# A nanobody footprint on a DUF192 domain protein

The most distinctive feature of this site is a single aspartate, set in a loop between two greasy stretches of strand. It gives a binder one clear charge to answer beside a surface that otherwise asks mainly for hydrophobic contact. The target is a DUF192 domain-containing protein from Bacteria candidate phyla, and the binder is a nanobody.

Target sequence: MGLWGTILRPAAYEVRGEFVARAAPDLILVRHETLAVLGMSAMEQMAISVTPDQVDPLALKPGDQLRLAVRQDGERLVLVRIERR

Starting nanobody sequence: QVQLVESGGGLVQTGGSLRLSCAASGRASSIPIMGWFRQAPGKEREFVSSIRLSSGSTFYANSVKGRFTISRDNAKNTVYLQMNSLKAEDTAVYYCAALGTYTTSLGHPILSFYWGQGTQVTVSS

Predicted structure:
């Protein structure tokens, strides 16, 4: 049994959306469904910081439907999990 | 807010060259990345190239590597796309893009891309 109560975990938000582009090795663009917890409306593009290991295996193409978990780090959204839907 | 103005599009023959320019105004110091996307008729907008303004580090779509070069002029807050060895498949509206801060309705500052109006590039045989 782990020590869950002694480790702070950053909040993660589930995002559903459409892959738009890989704008850098460590950056993707996603057109998301409404994410009310951040005050973002549907059809806005969000920039998500990634590592190549998280996304290279998916061979993402524009239009791919995604389910992501992201956390906020200052102005950045950082990828926690990603999968094709 | 960031405003982007593209120029340099036009008609060119296969094998020719064009240089696109994009000037950014507003909060240029808050723009870590600028780049180019393109959209051909009946297709979705696709990534072409980007540059990190702080480091000059560049990134290219596979379809343009070796033919296109992105560069910056920090003094003018301008990025350029030098397009060489142009092919018919390069015909598209080219959009300048910049990563800048978007403040959500709940006051959260999130990085997002801003777009220019686009400039037409037509490559004829």
């Amino acid at each position: 049994m782990g020590l869950w109560g002694t480790i702070l975990r950053p909040a993660a938000y589930e995002v559903r959306g459409e892959f738009v582009a890989r704008a850098a090795p460590d950056l993707i663009l996603v057109r998301h469904e409404t994410l009310a917890v951040l005050g973002m409306s549907a059809m806005e593009q969000m920039a998500i910081s990634v590592t190549p290991d998280q996304v290279d295996p998916l061979a993402l193409k524009p239009g791919d439907q995604l389910r992501l978990a992201v956390r906020q780090d200052g102005e950045r959204l950082v990828l926690v999990r990603i999968e094709r839907r | 807010q960031v405003q982007l103005v593209e120029s340099g599009g036009g008609l060119v023959q296969t094998g020719g060259s064009l240089r696109l320019s994009c000037a950014a105004s507003g909060r240029a110091s808050s723009i870590p990345i600028m780049g180019w996307f393109r959209q051909a008729p009946g297709k979705e907008r696709e990534f072409v190239s980007s540059i990190r303004l702080s480091s000059g580090s560049t990134f290219y779509a596979n379809s343009v590597k070796g033919r296109f070069t992105i560069s910056r002029d920090n003094a003018k807050n301008t990025v350029y796309l030098q397009m060489n060895s142009l092919k018919a498949e390069d015909t598209a509206v080219y959009y300048c893009a910049a990563l800048g801060t978007y403040t959500t309705s709940l006051g959260h500052p999130i990085l997002s891309f801003y777009w220019g109006q686009g400039t037409q590039v037509t490559v004829s045989s």

## The site and the starting interface

The aspartate is the target's D26, and in the starting model the binder's R52, in CDR2, forms a salt bridge with it. Next door, the binder's F59 covers the target's R22, A23, A24 and P25, while the side chain of S50 hydrogen-bonds to the backbone of A23. CDR3 does most of the remaining work. Its F113 rests on the target's A23, L27 and L29, its T104, S105 and L106 follow the turn at L38 and G39, and its L111 pairs backbone to backbone with E75. Binder residues are numbered sequentially along the chain.

Both structures and outcomes are computed, not measured: each effect comes from comparing the interface scores that a structure prediction model gives to two sequences. Each step below is compared with the parent sequence, the best design so far.

## The greasy strand and the L38 turn

Step 1 is F113->R. In the parent sequence, this CDR3 phenylalanine lies against the target's A23, L27 and L29. The substitution is far inferior by the score, and the parent stays. The model gives no trustworthy placement for R113, so its contacts cannot be read. A likely reason is that a positive charge is poorly suited to a surface of alanine and leucine.

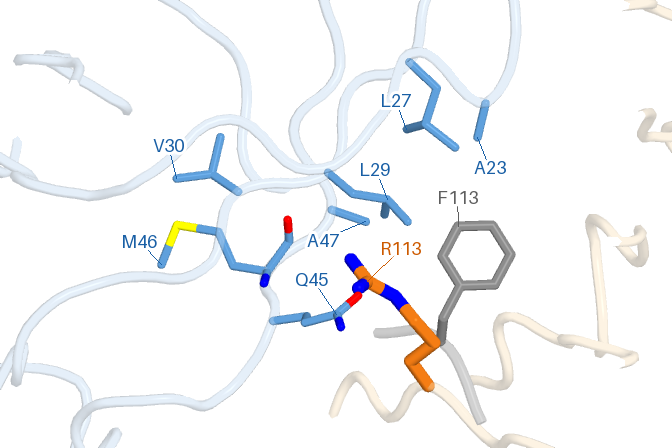
F113->R laid onto the earlier design's pose, near the target's A23, L27 and L29; the old side chain is gray, the new one orange and the target's residues blue. In every panel, a dashed line is a polar contact in that particular model; only those that persist from model to model count as bonds in the text.

Step 2 turns to the L38 end of CDR3 with T104->F. The threonine's side chain hydrogen-bonds to the backbone of the target's L38, and it also touches G39 and M40. The variant strongly underperforms in silico and is not carried forward. Its binding mode is left unresolved, but phenylalanine is larger than threonine and cannot make that side-chain hydrogen bond, which may explain the drop.

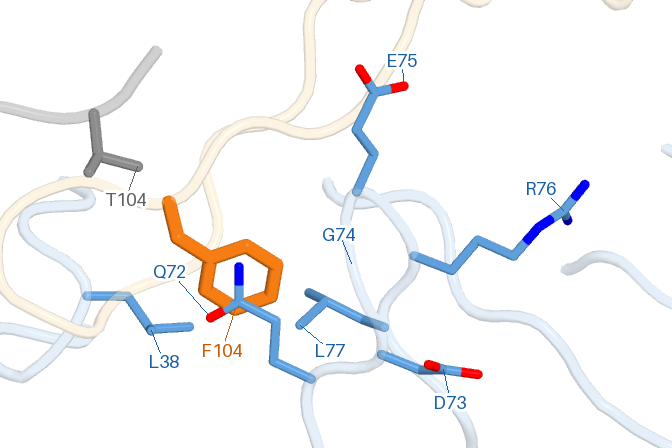
T104->F laid onto the earlier design's pose, with the target's L38, Q72 and E75 among the residues drawn.

## Backbone partners and their neighbors

Step 3 pairs S50->K with S112->T. Both serines use their side chains to hydrogen-bond to the target's backbone, S50 at A23 and S112 at Q45. Together the substitutions are predicted to be highly deleterious, so the parent sequence is kept. No dependable pose emerges. Lysine is much longer than serine and may crowd the A23 side, but the pair does not show which change does the harm.

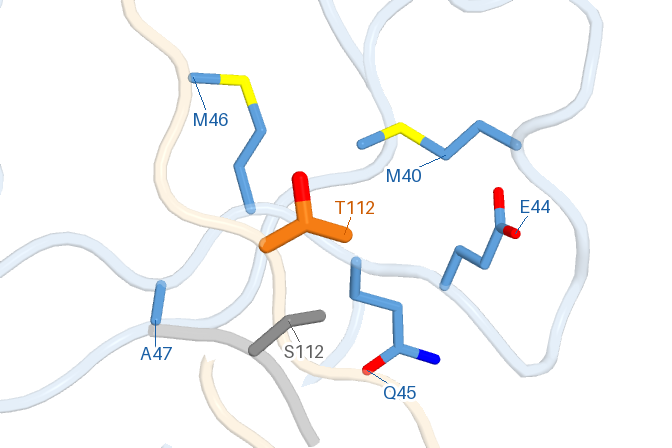
S112->T beside the target's E44, Q45 and M46.

Step 4 combines F59->W in CDR2 with L111->G in CDR3. F59 covers the target's R22 to P25, while L111 touches E75 and pairs with its backbone. Predicted binding is greatly reduced, and neither change is retained. The new contacts are uncertain. Glycine removes the whole leucine side chain, a plausible source of loss, though the tryptophan could contribute too.

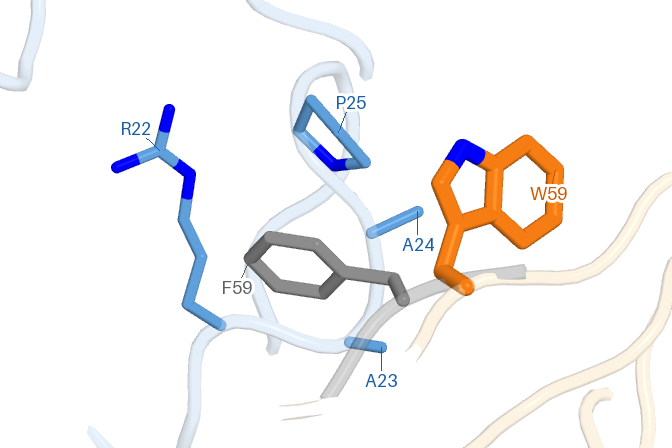
F59->W near the target's R22, A23, A24 and P25.

Step 5 is S50->H + I110->M. S50 again holds the backbone of the target's A23, and I110, in CDR3, packs against Q72 and L77. By the score this pair is far inferior to the parent sequence, which remains in place. The prediction does not settle on an interface. Methionine is still hydrophobic, so the bulkier histidine at 50 is perhaps the likelier problem, but the two are not separated.

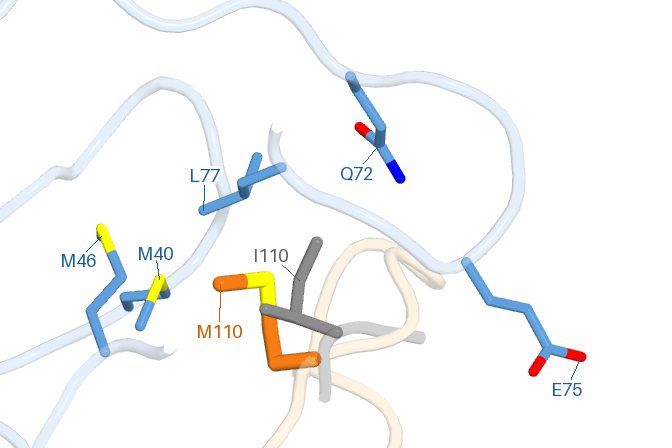
I110->M with the target's M40, M46, Q72 and L77.

## The acidic rim

In step 6, S50->H returns, now with T101->H. T101 hydrogen-bonds to the target's E75 from CDR3, and S50 keeps its bond to the backbone of A23. This double variant is predicted to be strongly deleterious, and the parent sequence does not change. How it would sit is unclear. Both histidines are larger than the residues they replace, so crowding is possible at either site.

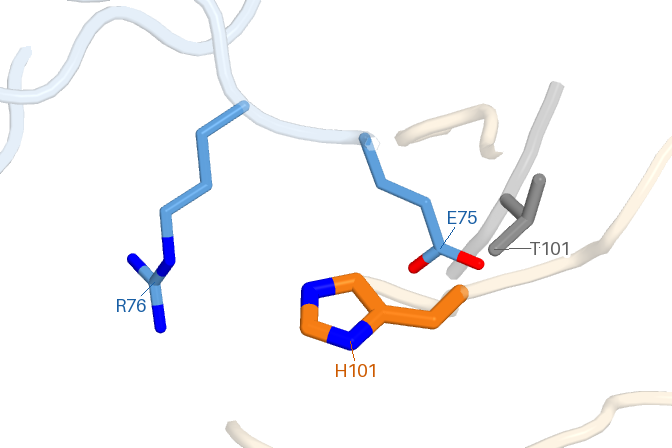
T101->H laid onto the earlier design's pose, near the target's E75 and R76.

Step 7 joins F59->H and Y102->W. F59 spreads over the target's R22, A23, A24 and P25; Y102 hydrogen-bonds to the target's E44 and packs on it. The combination underperforms in silico by a wide margin and is dropped. No reliable contacts replace the old ones. Histidine is more polar than phenylalanine, which may suit the alanines and proline less well, while tryptophan lacks tyrosine's hydroxyl.

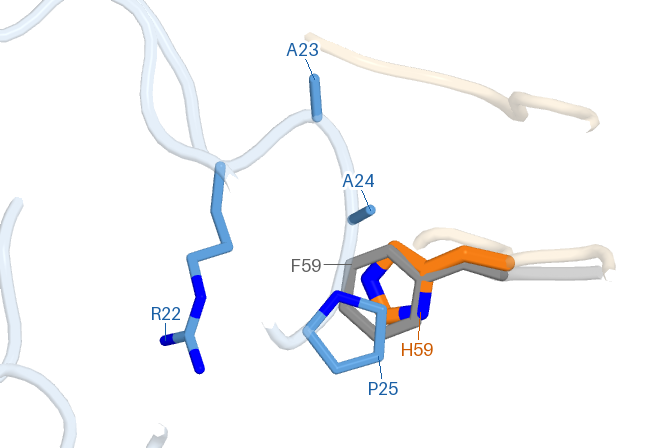
F59->H near the target's R22, A23, A24 and P25.

Step 8 tests L99->G with S112->F. L99 makes only slight contact with the target's L27 and A47, whereas the S112 side chain hydrogen-bonds to the backbone of Q45. Predicted binding falls sharply, leaving the parent sequence as it was. The variant's pose cannot be trusted. Phenylalanine cannot make the serine's side-chain hydrogen bond, and glycine gives up hydrophobic surface; either could matter.

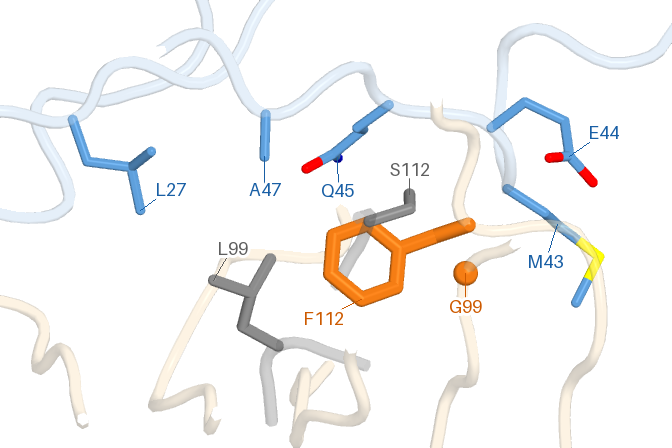
S112->F and L99->G near the target's L27, Q45 and A47.

## Around L38 and Q72

Step 9 is a single substitution, H108->I, in the part of CDR3 that packs against the target's L38. The variant outperforms the parent sequence in silico and replaces it. I108 still packs on L38, so the list of contacts is unchanged. The gain probably reflects a better match between a hydrophobic side chain and a leucine.

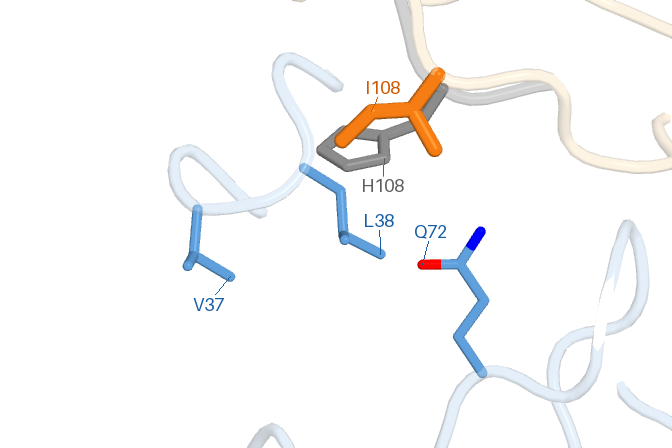
H108->I beside the target's V37, L38 and Q72.

Step 10 alters the same stretch with I108->S + P109->G. I108 packs on the target's L38, and P109 on E75. The pair is inferior by the score, and the parent sequence keeps both residues. S108 has only a faint contact with Q72, and G109 only light ones with Q72, G74 and E75. T104 also loses M40, and L106 loses G39. Less side-chain surface at both positions is a reasonable explanation.

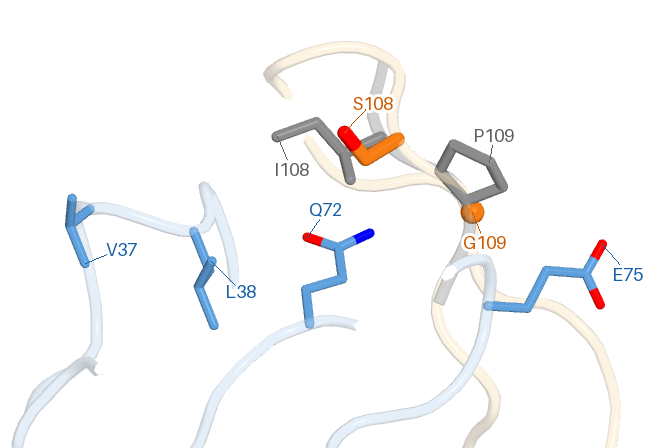
P109->G and I108->S near the target's L38, Q72 and E75.

## The E75 edge and the D26 loop

Step 11 makes L111->G alone. The leucine packs on the target's E75 and pairs with its backbone. Even by itself, the substitution is predicted to be highly deleterious, and it is rejected. The glycine's contacts remain undefined. Loss of the side chain is the simplest explanation, and this change alone could account for the failure of step 4, leaving F59->W unjudged.

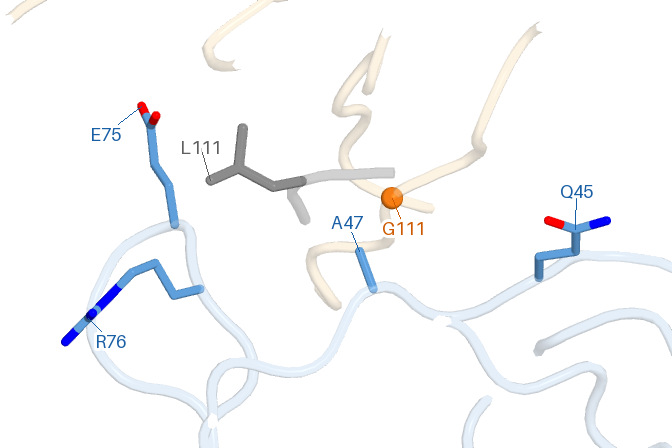
L111->G with the target's Q45, A47, E75 and R76.

Step 12 moves to CDR2 with R52->S, at the residue that forms the salt bridge with the target's D26. Predicted binding is drastically reduced, so arginine stays in the parent sequence. The model offers no firm pose for S52. Serine is short and uncharged, so it cannot replace the salt bridge, which fits the result.

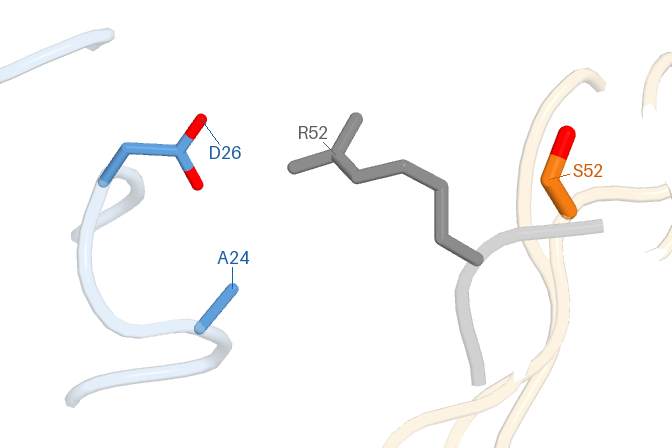
R52->S near the target's A24 and D26.

## From E75 across to M46

Step 13 couples T101->E with I110->P. T101 now both hydrogen-bonds to and packs on the target's E75, and I110 rests on Q72 and L77. The double variant is far inferior by the score; the parent sequence stands. Its contacts are indeterminate. Glutamate would put a second negative charge near E75, a likely penalty, but the proline may share the blame.

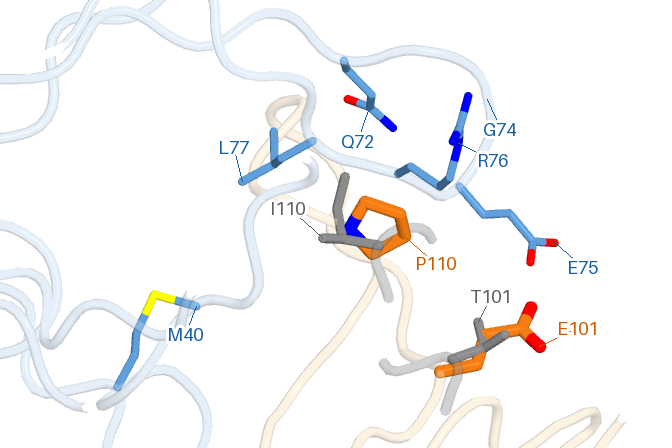
I110->P and T101->E near the target's Q72, E75 and L77.

Step 14 changes T101->V and Y102->R. T101 has the same contacts with the target's E75, while Y102 has no lasting contact in the current parent. The pair is predicted to be beneficial and becomes the new parent sequence. V101 still packs on E75 but gives up the hydrogen bond, and R102 has no steady contact either. The listed contacts therefore do not explain the gain, nor can it be assigned to one substitution.

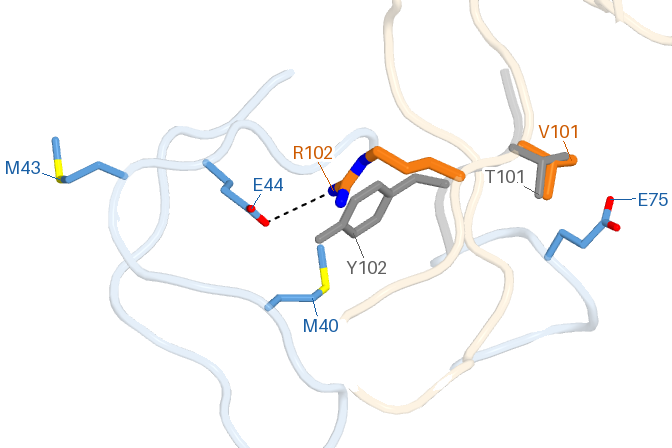
T101->V and Y102->R with the target's M40, M43, E44 and E75.

Step 15 brings together I110->Y and L111->E. I110 packs on the target's Q72 and L77; L111 packs on E75 and pairs with its backbone. This version is superior by the score and is carried forward. Y110 packs on M40, M46 and L77 and hydrogen-bonds to E44. E111 packs on R76, and its backbone pairs with A47 as well as E75. The backbone of P109 also gains a hydrogen bond to Q72. Tyrosine's mix of ring and hydroxyl, and glutamate's charge opposite to R76, plausibly help, though their shares are unknown.

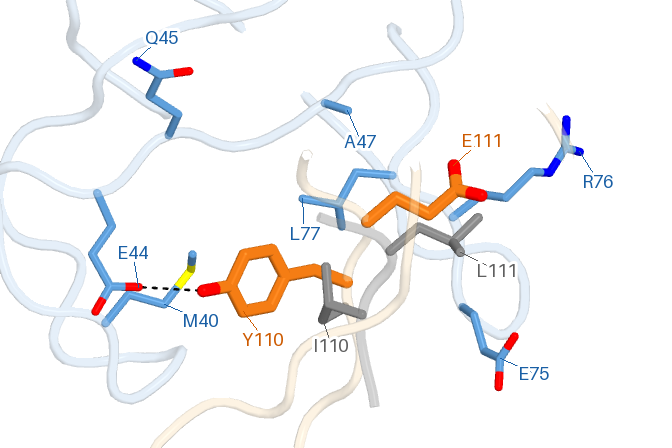
I110->Y and L111->E near the target's M40, E44, R76 and L77.

## Back to the strand floor

Step 16 is S50->V + F113->E. S50 hydrogen-bonds to the backbone of the target's A23, and F113 covers A23, L27 and L29. The pair is predicted to be severely deleterious, and the parent sequence is unaltered. No believable arrangement is found. A charged glutamate on this greasy patch is a likely cause, while valine also forfeits the serine's hydrogen bond.

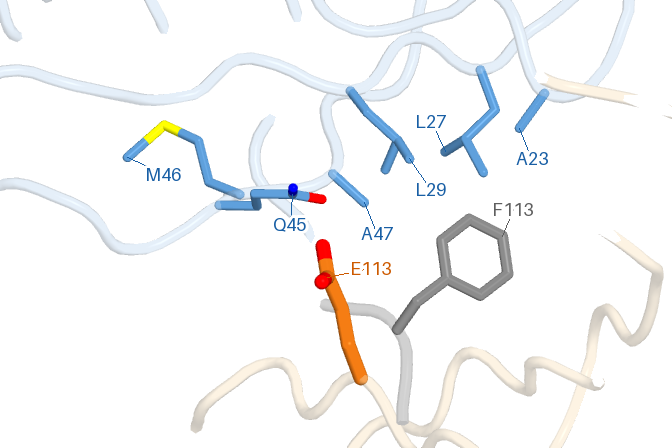
F113->E laid onto the earlier design's pose, near the target's A23, L27 and L29.

Step 17 is L99->I, at a CDR3 leucine that packs on the target's L27. The substitution underperforms badly in silico, and leucine is kept. I99 still packs on L27, so the contacts do not account for the size of the drop.

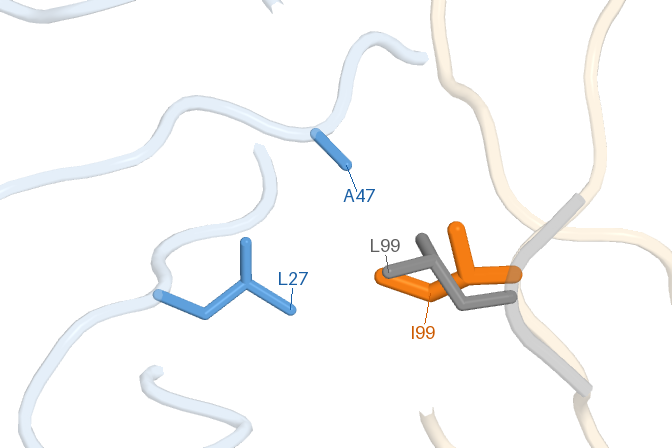
L99->I beside the target's L27 and A47.

The best design overall is therefore the parent sequence from step 15, which carries H108->I, T101->V, Y102->R, I110->Y and L111->E. It is far superior to the starting design by the score, though whether it truly binds is unknown.

Final nanobody sequence: QVQLVESGGGLVQTGGSLRLSCAASGRASSIPIMGWFRQAPGKEREFVSSIRLSSGSTFYANSVKGRFTISRDNAKNTVYLQMNSLKAEDTAVYYCAALGVRTTSLGIPYESFYWGQGTQVTVSS

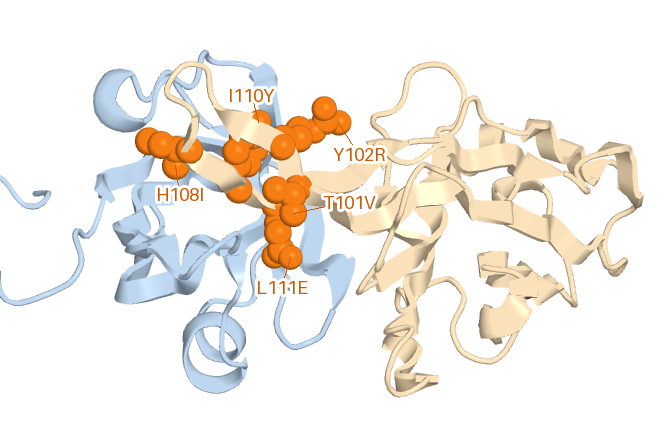
The whole final complex, with the target pale blue, the binder pale orange and the side chains that differ from the start shown as orange spheres.

## What this target wants from a binder

The predictions favor a positive charge facing the target's D26, where R52 forms a salt bridge and serine fails. On the strand floor, they favor an aromatic, uncharged residue at 113 against A23, L27 and L29: arginine fails there alone, and glutamate fails in a pair. Leucine is preferred at 99, even over isoleucine. Phenylalanine at 59 covers R22 to P25, but its replacements were tried only alongside other changes, so its importance is less certain.

Small residues that hydrogen-bond to the target's backbone are best left alone. T104 does this at L38, and phenylalanine is a poor substitute. S50 and S112 do it at A23 and Q45; every variant at these two positions scores far worse, but always in company.

At 108, a hydrophobic side chain facing L38 is favored over histidine. Along the rim, tyrosine at 110 and glutamate at 111 succeed together by reaching M40, E44, M46, L77 and R76, whereas glycine at 111 is to be avoided. Valine at 101 with arginine at 102 is also favored as a pair, for reasons the contacts leave open. An added acid at 101, close to E75, looks risky.